Minibinder variants against a DUF985 domain-containing protein

The target was a DUF985 domain-containing protein from Pseudomonadota.

Target sequence: MNTPTAEALIQRLKLQPHPEGGYFRQTWVAKAKDGTRPAGTCIYFLLKAGENSHWHRVDAVEIWHYYAGAPLILSLSETDGGPARDVILGPDFAQGQEPQRIVPKGVWQAARSTGDYTLVGCTVSPGFRFEGFELAPVGFDIARA

Starting binder sequence: MTVEELVEEIIQNYREDDHASATAYLYELARKVTPEQRKAVLEALGKENPKLEKESKKFLKRR

Modelled complex:
């Protein structure tokens, strides 16, 4: 299997730049009656070296699914004060990586790639919604243990 | 752009079936507007679509 570049994946998957960093595209939203919350959503998300997914939380469970590239550091904190803990999203089980990581509802999460890029999927159940998303202010950080 | 044009753009870019894209759009807009424009846009949006104003303001107030 060839290892594509970030640019090739962005073009192939039709990813759009995100103003807060990275590249994304929603690939699926579950059908729902008008005015009701979909049962789930899924996106592709790609982070290049130097890009960050800044601290944010959602009002639903989110799962990060590793697809390609370098391993990704996912930082999690149940509270504003921490301490935060880092887990590694990636394919190398022998090094303590796992290709799926679950973020419980309301838990702060942040992410960065450890190499040139990481491509992931993010599923949110029930589906990602505007009013359930909170991005922390610029400069906000949660100290690690 | 005028306040009225910004308000129409916010309404046009709101997508019920793709909240991820709608969120990204509002963060992009927040980077393009001055604090004075942001205040005026939120006031005008609130008169036209109070629900969308309430839901949008956290994204437009991002620093």
């Amino acid at each position: 299997m060839n290892t594509p570049t970030a640019e090739a994946l962005i073009q192939r998957l039709k990813l759009q730049p995100h103003p807060e960093g990275g590249y994304f595209r929603q690939t699926w939203v579950a059908k729902a009656k008008d005015g009701t919350r979909p049962a789930g959503t899924c996106i592709y998300f790609l982070l290049k070296a130097g890009e960050n997914s800044h601290w944010h939380r959602v009002d639903a469970v989110e799962i990060w699914h590793y697809y390609a590239g370098a391993p990704l550091i996912l930082s999690l904190s149940e509270t504003d004060g921490g301490p935060a803990r880092d887990v590694i999203l990636g394919p190398d089980f022998a090094q303590g990586q796992e290709p799926q990581r679950i973020v419980p509802k309301g838990v702060w999460q942040a992410a960065r790639s450890t190499g040139d890029y990481t491509l992931v999927g993010c599923t949110v159940s029930p589906g990602f919604r505007f009013e359930g998303f909170e991005l922390a202010p610029v400069g906000f950080d949660i100290a690690r243990a | 752009m005028t306040v009225e044009e910004l308000v129409e753009e916010i309404i046009q870019n709101y997508r019920e079936d793709d909240h991820a894209s709608a969120t990204a759009y509002l963060y992009e807009l927040a980077r393009k507007v001055t604090p004075e424009q942001r205040k005026a846009v939120l006031e005008a949006l609130g008169k036209e679509n109070p629900k969308l104003e309430k839901e949008s303001k956290k994204f437009l107030k991002r620093r």

All structures and outcomes below were predicted by computation, and none was checked by experiment.

1. R62N replaced an arginine in binder helix 4 that lay against target Leu135 and hydrogen-bonded to the backbone of target Ala136. Under R62N, the predicted interface became far weaker than in the starting design. The variant could not be placed reliably on the target. Asparagine is shorter and uncharged, and the starting design may have depended on the reach of the arginine to hold its position. The starting sequence remained the working design.

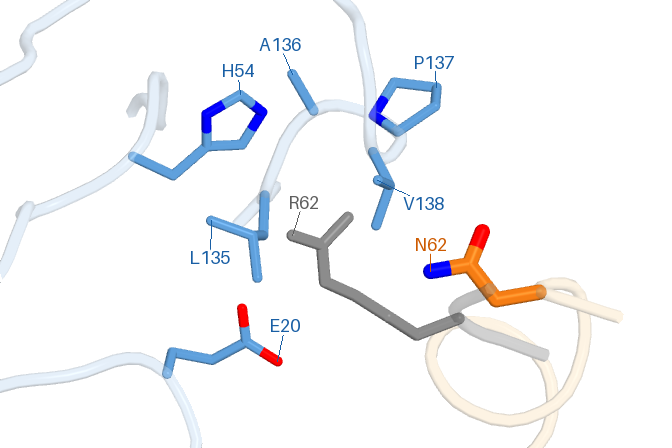
R62N laid onto the earlier design's pose, with the old side chain in gray, the new one in orange and target residues, including Leu135, Ala136 and Pro137, in blue. Only one of the repeated predictions is pictured each time, with dashes for its possible hydrogen bonds; the text follows the consensus of the predictions, so the two can differ.

2. D18L put leucine in place of a binder loop aspartate that rested on target Gln26. Predicted affinity following D18L turned out lower, and the mutation was dropped. No dependable bound arrangement emerged, so the new contacts were unknown. A hydrophobic side chain may have been a poor match for the polar glutamine, or the aspartate may have helped shape the loop leading into helix 2.

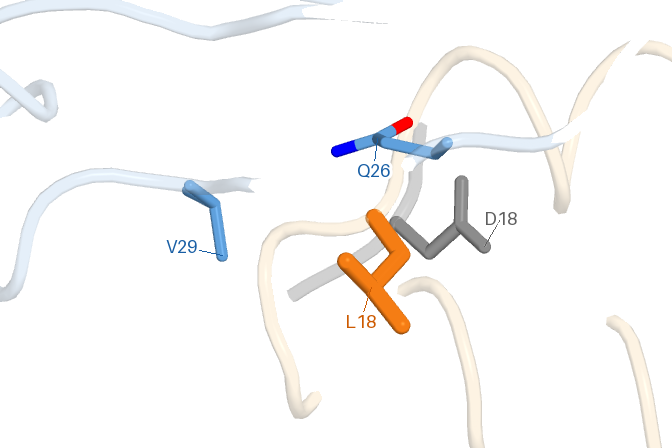
D18L beside target Gln26 and Val29.

3. D17Q changed the adjacent binder loop residue, which made a backbone hydrogen bond with target Gln26. The modelled interaction lost a great deal of strength against the working design, and the binder's placement became uncertain. A backbone bond does not by itself explain a side-chain preference. Possibly the short, charged aspartate held the loop in the shape that the bond required.

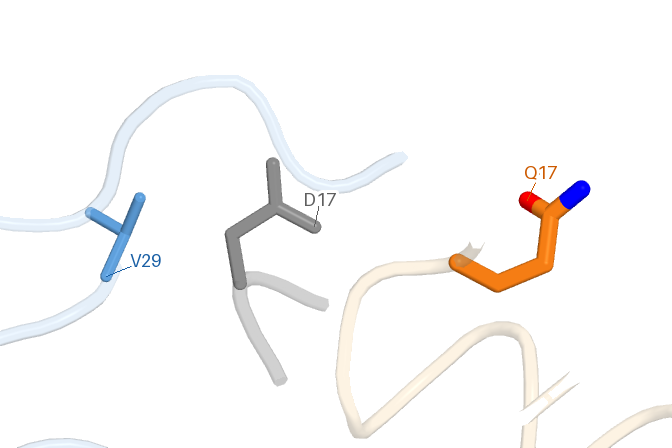
D17Q laid onto the earlier design's pose, near target Val29.

4. A24V enlarged an alanine in binder helix 2 that sat against target His18 and Phe24. Swapped into the working design, A24V impaired predicted binding. The variant had no well-defined position on the target. The likely reason was crowding, since valine branches close to the backbone and the two target rings may have left room for little more than a methyl group.

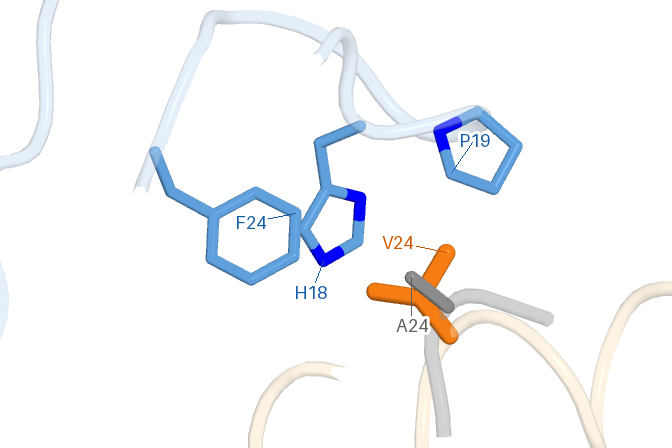
A24V with target His18, Pro19 and Phe24.

5. Y27I replaced a tyrosine in binder helix 2 that touched target Pro19, Glu20, Phe133 and Leu135. After Y27I, the computed affinity was far higher, and this variant became the working design. Ile27 kept only the contacts with Pro19 and Glu20. Elsewhere, binder Ala24 gained target Pro19, while binder Ala20 lost target Phe128. Because the new residue touched less of the target, the benefit probably came from fit: a compact aliphatic side chain may have let the helix settle where the bulky ring had not.

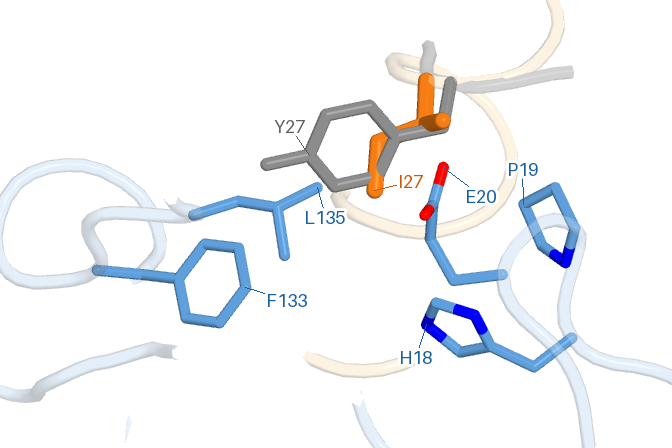
Y27I among target His18, Pro19, Glu20, Phe133 and Leu135.

6. S21T added a methyl group to a serine in binder helix 2 that hydrogen-bonded to target Gln16. Carrying S21T, the binder was predicted to bind about as well as the working design, and the mutation was not kept. Thr21 leaned on target Phe24 instead, and binder Tyr25 took up a hydrogen bond to Gln16. The lost and gained interactions seemed to balance.

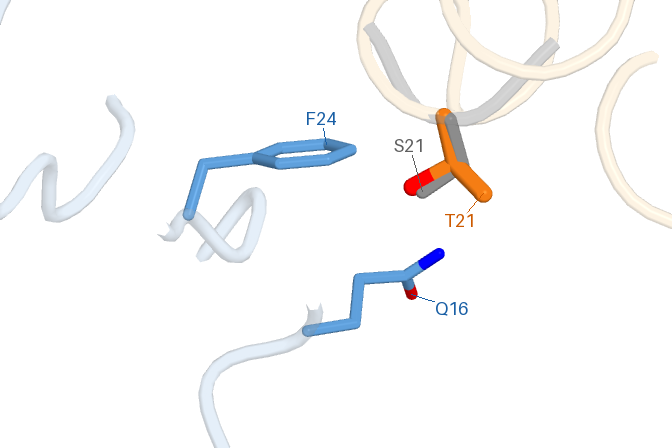
S21T next to target Gln16 and Phe24.

7. F59V removed an aromatic ring in binder helix 4 that lay against target Phe130 and Phe133. Under F59V, the modelled interface became neither stronger nor weaker, so the working design stood. Val59 made no lasting contact with the target, but binder Ala24 reached target His18 and binder Ile27 reached target Leu135. These contacts may have compensated, or the ring may have contributed little to begin with.

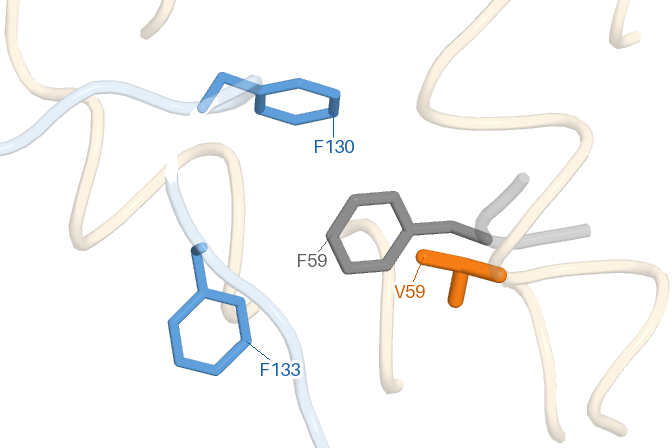
F59V with target Phe130 and Phe133.

8. L52A trimmed a leucine in binder helix 4 that touched target Phe130. Computed affinity following L52A turned out far lower. Ala52 had no steady partner on the target, and binder Arg62 stopped resting on target Leu135. The leucine probably formed part of the hydrophobic surface that received Phe130, and it may also have braced helix 4 against the rest of the binder.

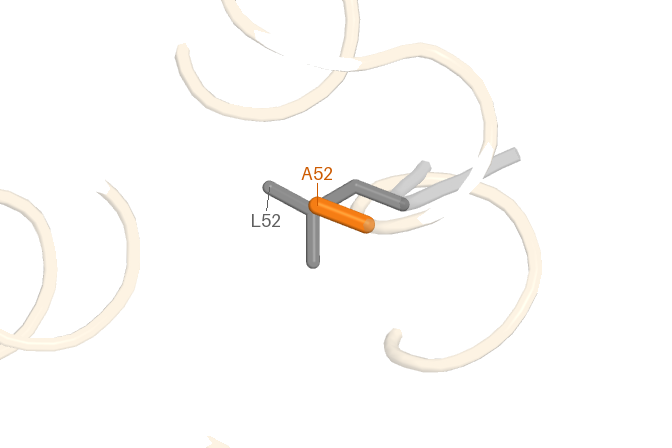
L52A with the old binder laid onto the new pose and no target residue close enough to be drawn.

9. R62N was made in the working design that now contained Ile27, where binder Arg62 lay against target Leu135 and hydrogen-bonded to its backbone. The predicted interaction gained strength over the working design, and R62N was carried forward with Y27I. Asn62 had no persistent target contact. Binder Ile27 gained target Phe133 and Leu135, binder Tyr14 formed a hydrogen bond to target Glu131, and binder Phe59 lost Phe133. The same mutation had been strongly unfavorable in variant 1, and the two backgrounds differed only at position 27. With isoleucine there, removing the long arginine may have let helix 2 take over the contact with Leu135.

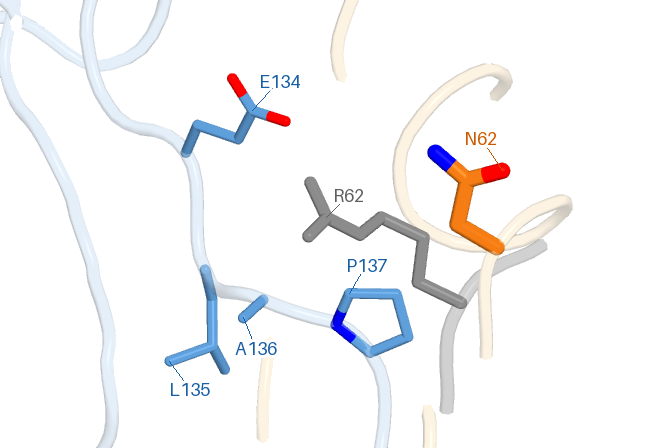
R62N near target Glu134, Leu135, Ala136 and Pro137.

10. E55Q neutralized a glutamate in binder helix 4 that sat against target Phe130 and Glu131. Swapped into the working design, E55Q severely impaired predicted binding. Gln55 kept both contacts and added a hydrogen bond to Glu131, and binder Phe59 regained target Phe133. However, binder Tyr14 lost its bond to Glu131, binder Asp17 left target Val29, and binder Ile27 left Phe133. Removing one of two neighboring negative charges might look helpful, but the glutamate may have supported the binder's own arrangement, perhaps through nearby lysines on its helix.

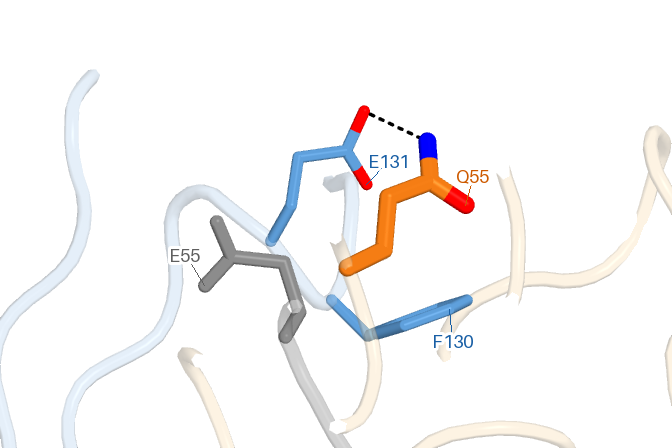
E55Q beside target Phe130 and Glu131.

11. D17W introduced tryptophan at the binder loop position that made a backbone hydrogen bond with target Gln26 and touched target Val29. After D17W, the expected affinity was far lower, and no trustworthy complex was obtained. Glutamine had also fared badly here. Similar results from two such different side chains suggested that losing the aspartate was the main problem, although the bulk of tryptophan may have added to it.

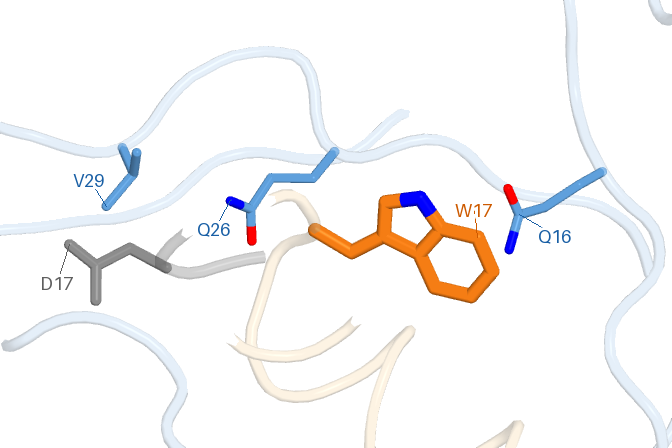
D17W laid onto the earlier design's pose, with target Gln16, Gln26 and Val29.

12. A22V enlarged an alanine in binder helix 2 that touched target Phe130. Carrying A22V, the binder was predicted to bind more strongly, and the mutation joined Y27I/R62N in the working design. Val22 stayed against Phe130, and binder Lys51 gained a salt bridge with target Glu131. Binder Tyr14 lost its hydrogen bond to Glu131, binder Phe59 lost target Leu135, and binder Arg63 lost its bond to the backbone of target Ala136. Valine probably filled spare room beside Phe130, room that it apparently lacked at position 24.

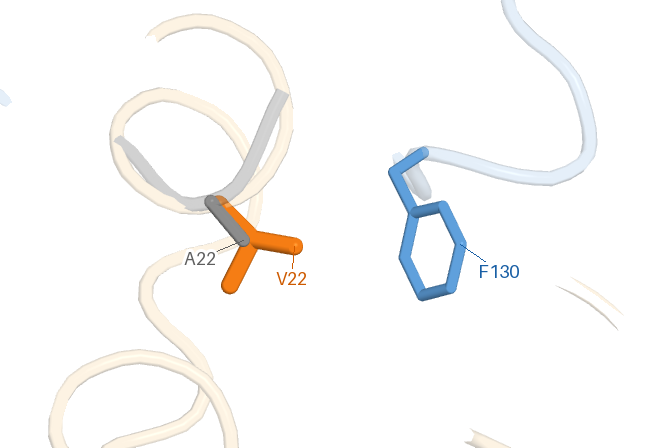
A22V against target Phe130.

13. E9K reversed the charge of a residue in binder helix 1 that had no regular contact with the target. Under E9K, the computed interface was about as strong as before, and the mutation was set aside. Lys9 did not engage the target either, which probably explained why its charge mattered so little.

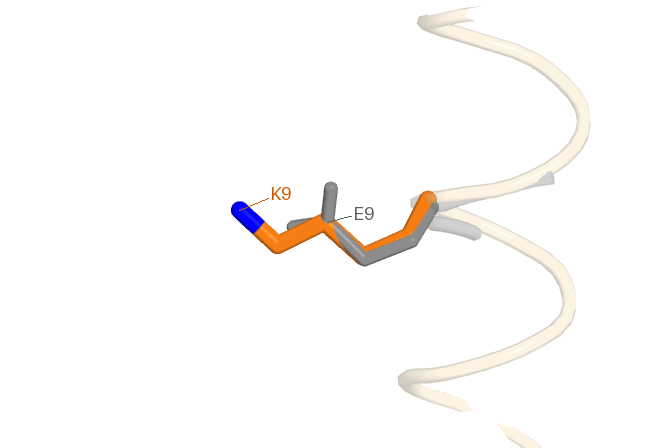
E9K, with no target residue near enough to be drawn.

14. S21W put tryptophan in place of binder Ser21, which by then only grazed target Gln16 and Phe24. Predicted affinity following S21W turned out far lower. The variant found no settled position on the target. Since threonine had been tolerated here, size was the likely cause: the space seemed to accept an extra methyl group but not an indole ring.

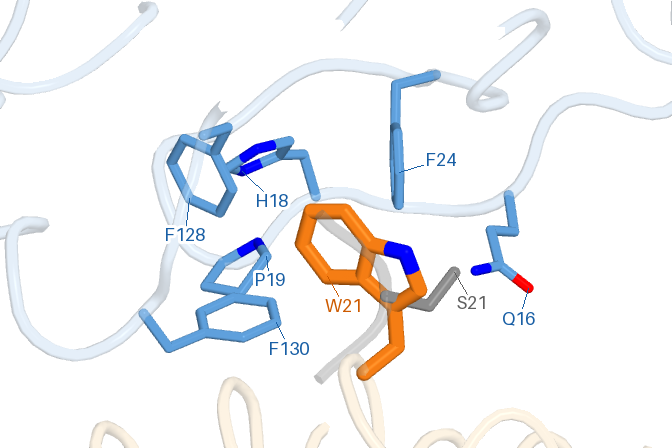
S21W with surrounding target residues, including Gln16, His18, Pro19 and Phe24.

15. E55R reversed the charge of binder Glu55, which still lay against target Phe130 and Glu131. The modelled interaction lost strength against the working design. Arg55 retained both contacts and formed a salt bridge with Glu131, so the contacts did not explain the loss. Taken with E55Q, the result suggested that a negative charge at this position was worth more than a direct bond to Glu131.

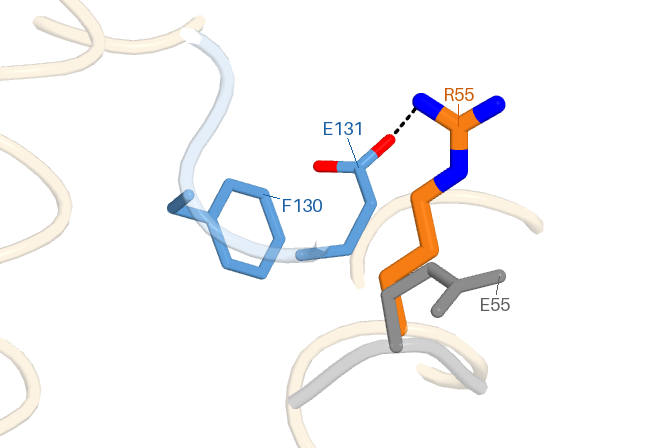
E55R with target Phe130 and Glu131.

16. F59M exchanged binder Phe59, then resting on target Phe133, for a flexible methionine. Swapped into the working design, F59M did not appreciably alter predicted binding and was not retained. Met59 only brushed target Phe130, while binder Ala24 gained target His18. Together with F59V, this suggested that the aromatic ring was dispensable despite its place at the interface.

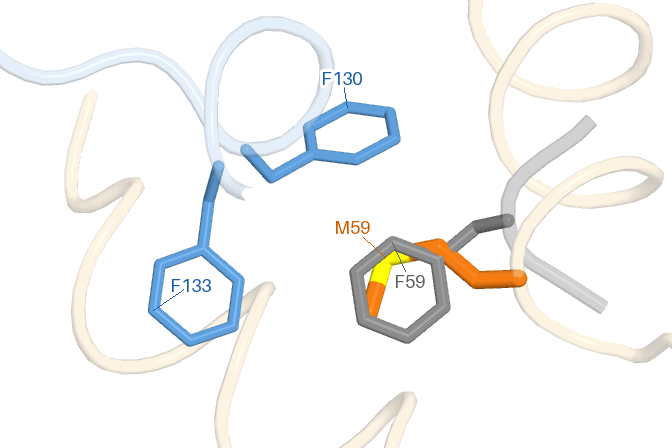
F59M near target Phe130 and Phe133.

17. E55D shortened binder Glu55, the neighbor of target Phe130 and Glu131, while preserving its charge. After E55D, the computed affinity was about the same, and the glutamate stayed. Asp55 touched both target residues, with its carboxylate close to the like charge of Glu131. Both acidic residues thus did better than glutamine or arginine, which pointed to charge more than length as the requirement.

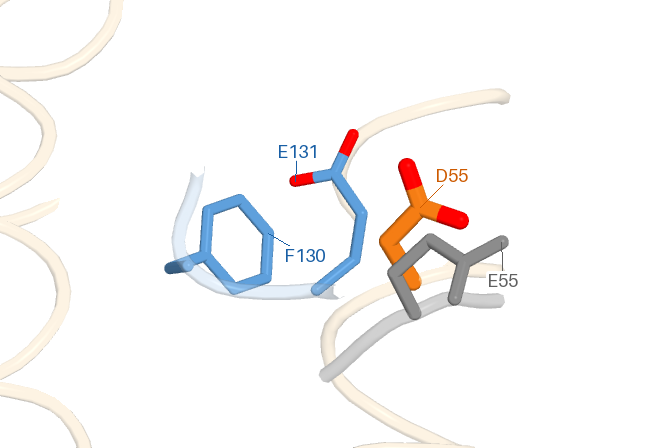
E55D next to target Phe130 and Glu131.

The best design overall was variant 12, which carried A22V/Y27I/R62N. It was predicted to bind far better than the starting design, and its interface was modelled with confidence.

Final binder sequence: MTVEELVEEIIQNYREDDHASVTAYLIELARKVTPEQRKAVLEALGKENPKLEKESKKFLKNR

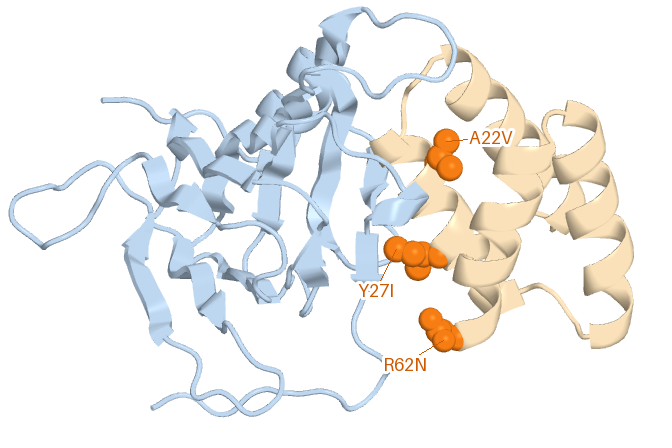
The whole final complex, with the target in pale blue, the binder in pale orange and the side chains changed by A22V/Y27I/R62N as orange spheres.

For this target, the predictions favored a close-fitting, largely hydrophobic surface around target Phe130. Binder Tyr14, His19, Val22, Leu26, Leu52 and Glu55 all touched that residue, and His19 also hydrogen-bonded to its backbone. Valine was preferred to alanine at position 22, and leucine was strongly preferred to alanine at position 52. A second patch, made of target Pro19, Glu20, Phe133 and Leu135, favored compact isoleucine over tyrosine at binder position 27. Only with that isoleucine in place was asparagine preferred to arginine at position 62. Binder Arg31 and Lys51 formed salt bridges with target Glu20 and Glu131, respectively, although neither was tested by mutation.

The predictions also favored keeping aspartate at binder loop positions 17 and 18 near target Gln26, small side chains at positions 21 and 24 near target Phe24, and an acidic residue at position 55. Binder positions 9 and 59 tolerated the replacements tried. The changes to avoid were a large ring at position 21, branching at position 24, replacing the loop aspartates, trimming Leu52, and giving up the negative charge at position 55 for a direct bond to target Glu131.